# Design review: a nanobody against the p-cumate 2,3-dioxygenase ferredoxin

Target, the ferredoxin component of the Pseudomonas putida p-cumate 2,3-dioxygenase system: MTNIIETVDLTDLVGLCATDDVAEGEILRVKLPSGHALAIYCVNGEFFATDDICSHGEASLSEDGSLDGYEVECSWHFGRFDIRTGHACAMPCEHPLRSWPVTVEGGQIFVDVGAHPV

Starting nanobody (VHH): QVQLQESGGGLVQAGGSLRLSCTTSGRTFSRAVVSWFRQAPGEEREFVGAIKWSDGSTDYADSVKGRFTISRDNAKNTFYLQMNSLKTEDTAVYYCAAMVYDDDEGGEWLPYWGQGTQVTVSS

In silico complex, binder last:
Amino acid sequence: MTNIIETVDLTDLVGLCATDDVAEGEILRVKLPSGHALAIYCVNGEFFATDDICSHGEASLSEDGSLDGYEVECSWHFGRFDIRTGHACAMPCEHPLRSWPVTVEGGQIFVDVGAHPV
Amino acid sequence: QVQLQESGGGLVQAGGSLRLSCTTSGRTFSRAVVSWFRQAPGEEREFVGAIKWSDGSTDYADSVKGRFTISRDNAKNTFYLQMNSLKTEDTAVYYCAAMVYDDDEGGEWLPYWGQGTQVTVSS
């Protein structure tokens, strides 16, 4: 059987955590080797990643966010973002969150760090 | 469960100062963020600033940074918005809001809003 694999630069994949590290409805903070923090989400058995720091400034979504379906709400700014895309929901924000593509392999969550330049 | 009441709004001349108060009542919080928002007629609600209950850390919108300061009274359930160097564009209804982490409800954030207080900055 021939699998058609999307072209992915494997040198850009970074292991973040195990799938068991993020419970359904929880938000986990993970740091990249660069020091940049990501928020990792589990919703309906699917995993997603965004920047951990809310686009308005200092707030950490993993510490101060509330997950409701596929939307995370910042408790500081009350802004809501779609965790799948990073887009602001129902309210324009000056700076959307960055969404980082994730891949799950063997119970481990990986992110494509080439998705967004530093 | 939690009630918020703003006070201290009024009419002030440009360049002046005004201090708003947000008094909370009901249960005590172990973990919360208190925020100020404002809304001018025909405009979307705008974030002004916030203070985190646990450590007193703050954040401000760029439009008010350096002019507005949020603080709290350690002994009271009262938060303040000190507004200095006021401009006519600061005219709005100002709302106090709190996002409170409710341990008793399975660990979720619950929003609470005050009714608003009018600030009018005249030239």

The site on the target comprised helical E63 and D64, strand residues G65, S66, E73 and F78, and loop residues H56, E58, S75, W76, H77, M91, P92 and E94. It mixed acidic side chains with aromatic rings. Numbering is sequential along each chain and follows no antibody scheme.

All structures and binding outcomes here were computed by a predictive model, and none was measured. Each trial was compared with the working design, the best so far. At first this was the starting nanobody, which could not be placed reliably on the target.

## The binder's CDR surface

Trial 1 combined K52V in CDR2 with A98I in CDR3, where neither original residue had assignable contacts. Computed binding went down. The placement stayed uncertain, so the loss of a positive charge could not be weighed against the added bulk at position 98.

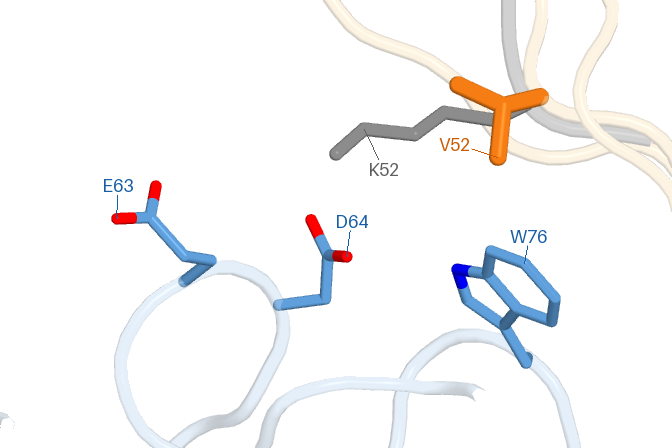
Binder K52V with target E63, D64 and W76, showing the old side chain in gray, the new one in orange and target residues in blue. Only one of the repeated predictions is pictured each time, with dashes for its possible hydrogen bonds; some don't hold up in repeat predictions, and the text doesn't count them.

Trial 2 made S35I in CDR1 and D59F in CDR2, turning two polar residues with no known partners into hydrophobic ones. The pair lowered computed binding, and no dependable contacts emerged to explain why.

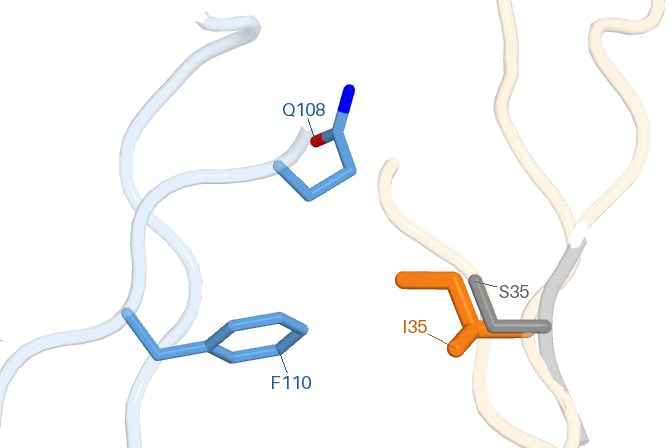
Binder S35I with target Q108 and F110, the old binder overlaid on the new pose.

In trial 3, D59S alone exchanged the same aspartate for a small neutral side chain. Computed binding fell. The aspartate may have been useful, since both trials that removed it lost ground, but the pose remained unresolved.

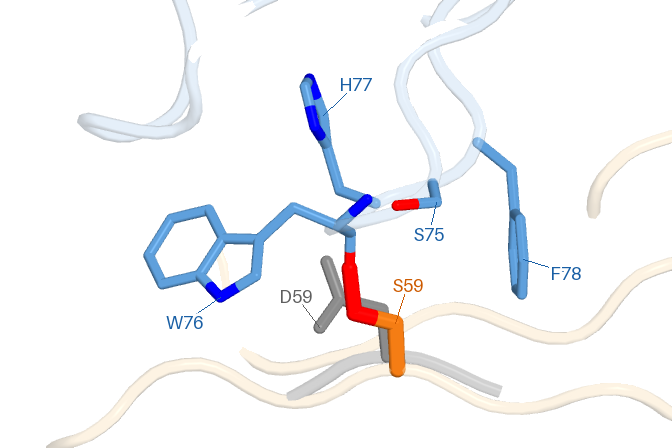
Binder D59S with target S75, W76, H77 and F78, the old binder overlaid on the new pose.

Trial 4, W109Y, put a smaller aromatic ring in place of a CDR3 tryptophan whose partners were unknown. This replacement took computed binding down. The larger ring may have offered more packing surface, though there was no trustworthy pose to confirm it.

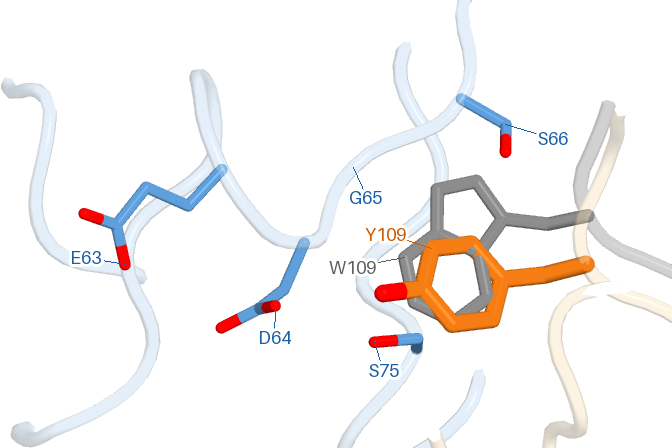
Binder W109Y with target E63, D64, G65, S66 and S75.

Trial 5 made A97E at the base of CDR3, where the alanine had no established contact. Computed binding declined, and the nanobody remained unplaced. A longer, negative side chain may have suited neither the available space nor the acidic site.

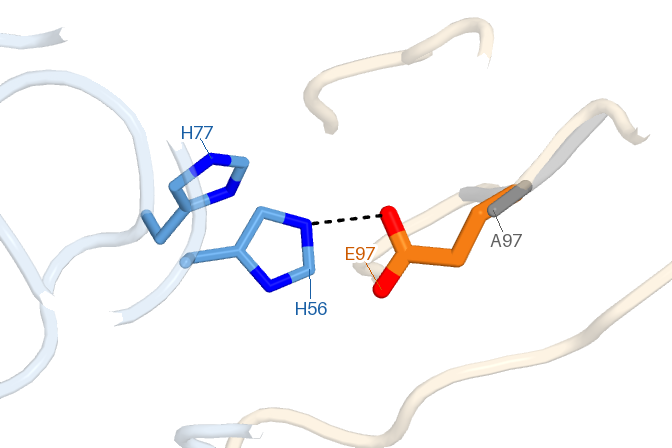
Binder A97E with target H56 and H77, the old binder overlaid on the new pose.

Trial 6 paired V33N in CDR1 with P111I in CDR3, both at positions without defined partners. The result was a drop in computed binding. With the pose still in doubt, either the added polarity or the loss of proline's backbone constraint could have been responsible.

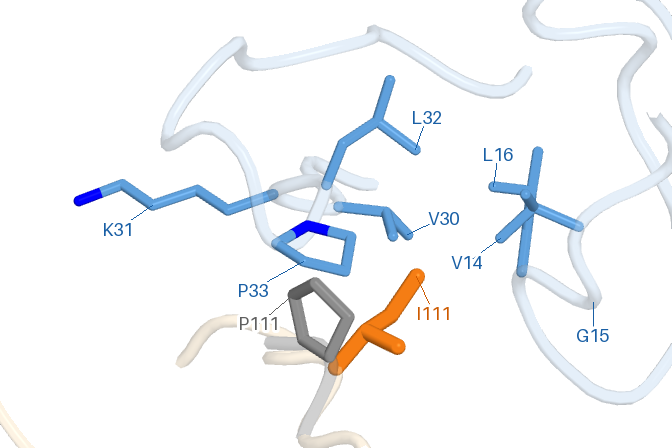
Binder P111I with target V14, G15, L16 and V30 to P33, the old binder overlaid on the new pose.

In trial 7, K52D reversed a CDR2 charge and W109N removed a CDR3 ring, again with no prior contacts to go on. Computed binding went down, and no reliable interface appeared. This agreed with the earlier losses involving these positions, without isolating either replacement.

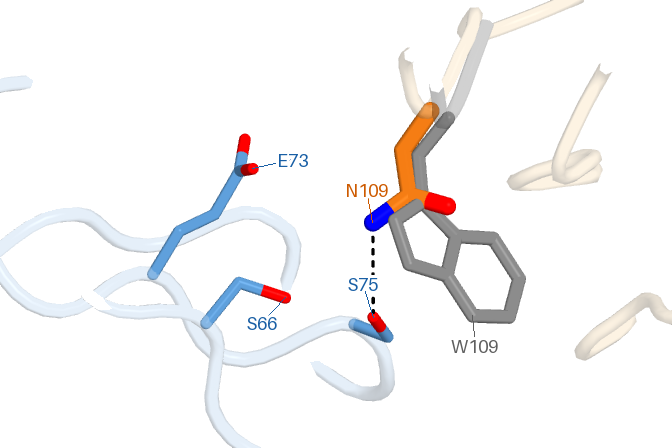
Binder W109N with target S66, E73 and S75, the old binder overlaid on the new pose.

Trial 8 joined R31K in CDR1 to T58W in CDR2, neither of which had known partners. Computed binding was about level, the placement stayed uncertain, and the starting nanobody was retained. Both replacements may have been tolerated, or their effects may have cancelled.

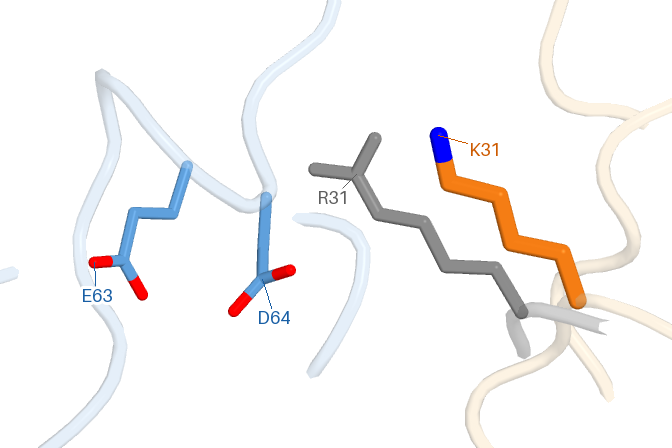
Binder R31K with target E63 and D64.

Trial 9, V33I, added one carbon to a CDR1 valine whose surroundings were unresolved. Computed binding went up, and this became the working design. The nanobody now had a credible pose, with I33 resting against target D64, S75 and W76. The longer hydrophobic side chain probably filled the space beside the tryptophan better, a reading compatible with the loss in the trial that put polar asparagine here.

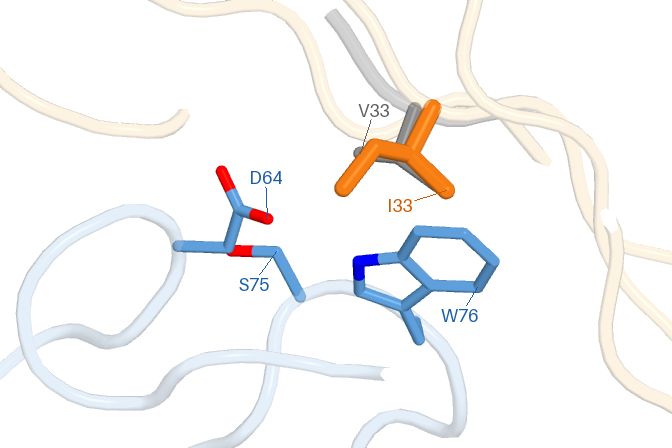
Binder V33I with target D64, S75 and W76.

## CDR3, target E73 and F78, and the interface margins

Trial 10 made M99Q and E108K in CDR3. Binder M99 had lain against target S75 and F78, while E108 had no persistent partner. Computed binding rose, and both replacements were carried forward. Q99 kept the methionine's contacts and added a hydrogen bond to target E73, and binder W109 gained contact with target S66. K108 found no lasting partner. The new hydrogen bond was a plausible cause, but so was making the binder less negative near an acidic surface, and the trial did not separate them.

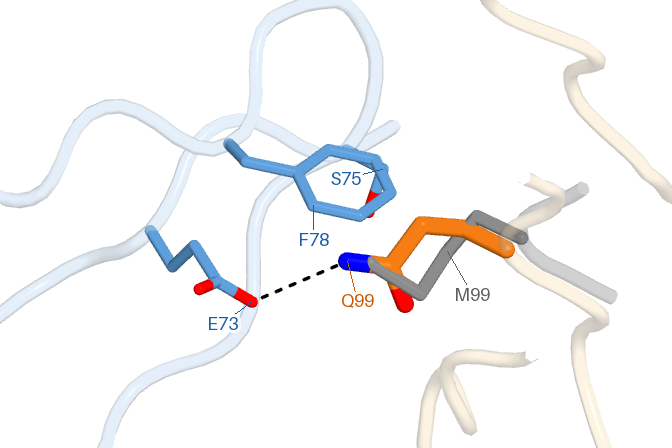
Binder M99Q with target E73, S75 and F78.

Trial 11 introduced A32M in CDR1 and W53R in CDR2, where neither old residue consistently touched the target. Together they raised computed binding and joined the working design. The new residues made no sustained contact either, so the contacts did not explain the gain. Altered loop shape or longer-range attraction from the arginine were possibilities.

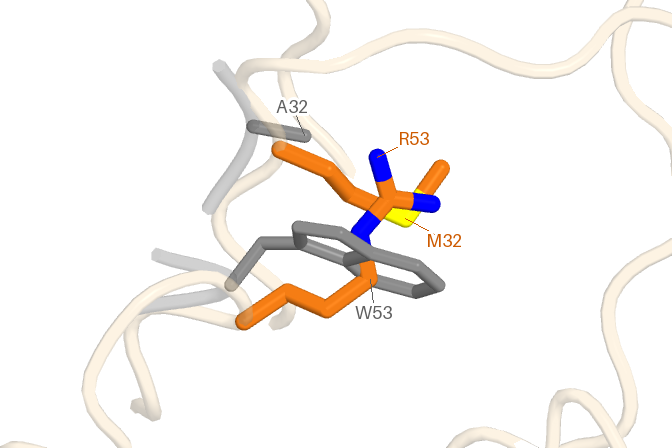
Binder A32M and W53R, with no target residue near enough to draw.

Trial 12 combined Q99R and P111D in CDR3. Binder Q99 had hydrogen-bonded to target E73 and contacted S75 and F78, while P111 only grazed F78. Computed binding went down, and the pair was not kept. R99 formed a salt bridge with target E73 and retained the other contacts, and D111 still only skimmed F78. Binder E44 also gained contact with target P92, and binder S57 with target E58. These gains did not account for the loss. Replacing proline with an acid may have unsettled the loop, or arginine may have fitted less well than glutamine despite its charge.

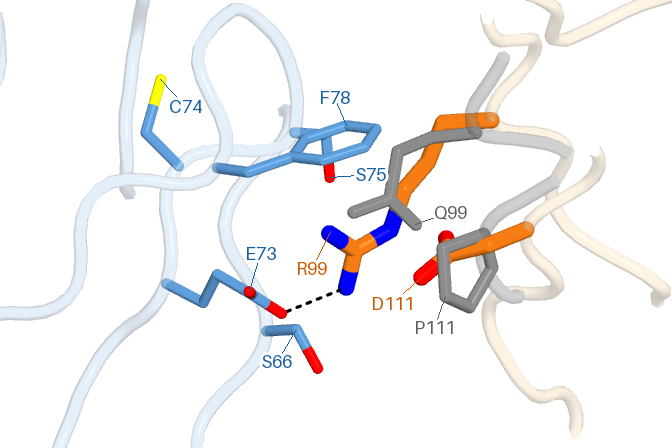
Binder Q99R and P111D with target S66, E73, C74, S75 and F78.

## CDR2 and target W76

Trial 13 made A50W and K52N. Both original binder residues had sat against target W76, and K52 also formed a salt bridge with target D64. Computed binding fell sharply, leaving the working design unchanged. The variant could no longer be placed with confidence. A bulky ring at position 50 may have crowded W76, while asparagine lacked lysine's charge and reach. Either or both could have disrupted the interface.

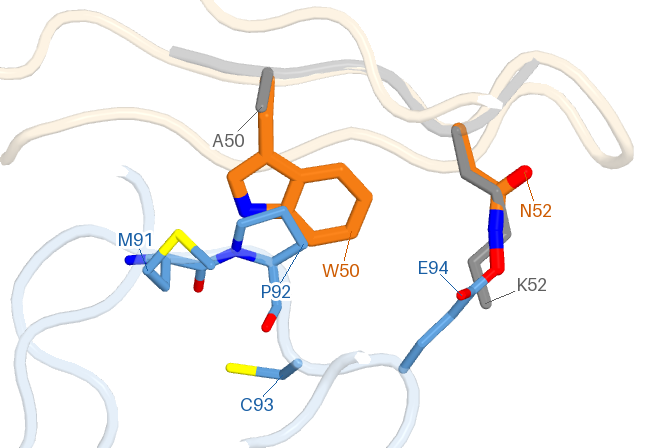
Binder A50W and K52N with target M91, P92, C93 and E94, the old binder overlaid on the new pose.

In trial 14, S57M lengthened a CDR2 residue that had only brushed target W76. Computed binding held roughly steady, and the replacement was not adopted. M57 lay against target E58 and W76. The added contact may have been offset by the cost of restraining a flexible side chain.

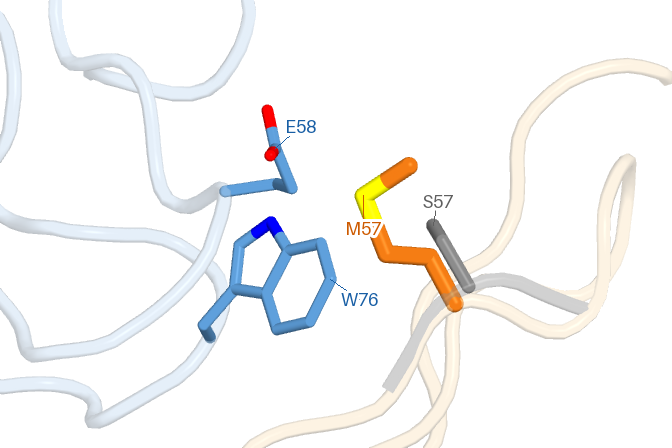
Binder S57M with target E58 and W76.

## The interface as a whole

The best design came from trial 11 and carried A32M, V33I, W53R, M99Q and E108K. Its computed binding was far above that of the start, and its interface was predicted with moderate confidence.

Final nanobody: QVQLQESGGGLVQAGGSLRLSCTTSGRTFSRMIVSWFRQAPGEEREFVGAIKRSDGSTDYADSVKGRFTISRDNAKNTFYLQMNSLKTEDTAVYYCAAQVYDDDEGGKWLPYWGQGTQVTVSS

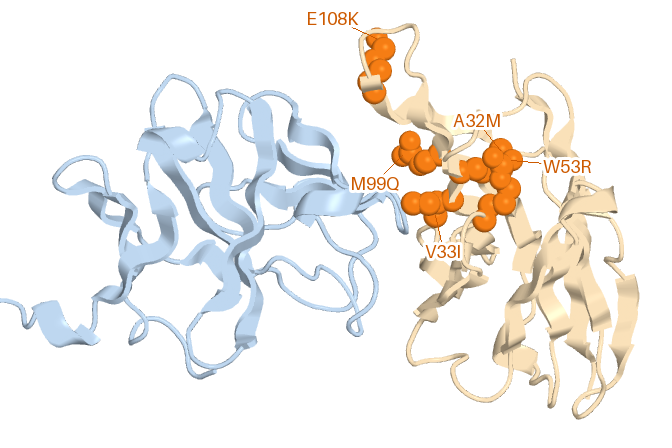
The final complex, with the target pale blue, the binder pale orange and side chains that differ from the start as orange spheres.

The predictions favored a binder that enclosed the target's W76, H77 and F78. Binder I33, A50, K52 and D59 surrounded target W76, and binder S35 hydrogen-bonded to its backbone. Binder A97, Q99 and framework residues F37 and W113 met target F78, while binder F37 and F47 covered target H77. Isoleucine at position 33 was the only replacement to raise computed binding on its own. Other single replacements, made before the pose was defined, supported keeping aspartate at 59, a small residue at 97 and tryptophan at 109, which finally lay against target D64 and S75.

Around that core, the predictions favored partners for the target's acids: long, positive side chains at binder positions 31 and 52 for D64, and glutamine at 99 for E73. M32, R53 and K108 belonged to favorable pairs, though their individual value remained unknown.

The predictions argued against shrinking W109, replacing D59 or putting glutamate at 97. Paired trials added less specific warnings against removing K52, adding bulk at 50 and replacing P111. Neither a new salt bridge nor extra packing guaranteed higher computed binding. The favored pattern was a close hydrophobic fit beside target W76, small binder residues at 50 and 97, and positive or hydrogen-bonding side chains facing target D64 and E73.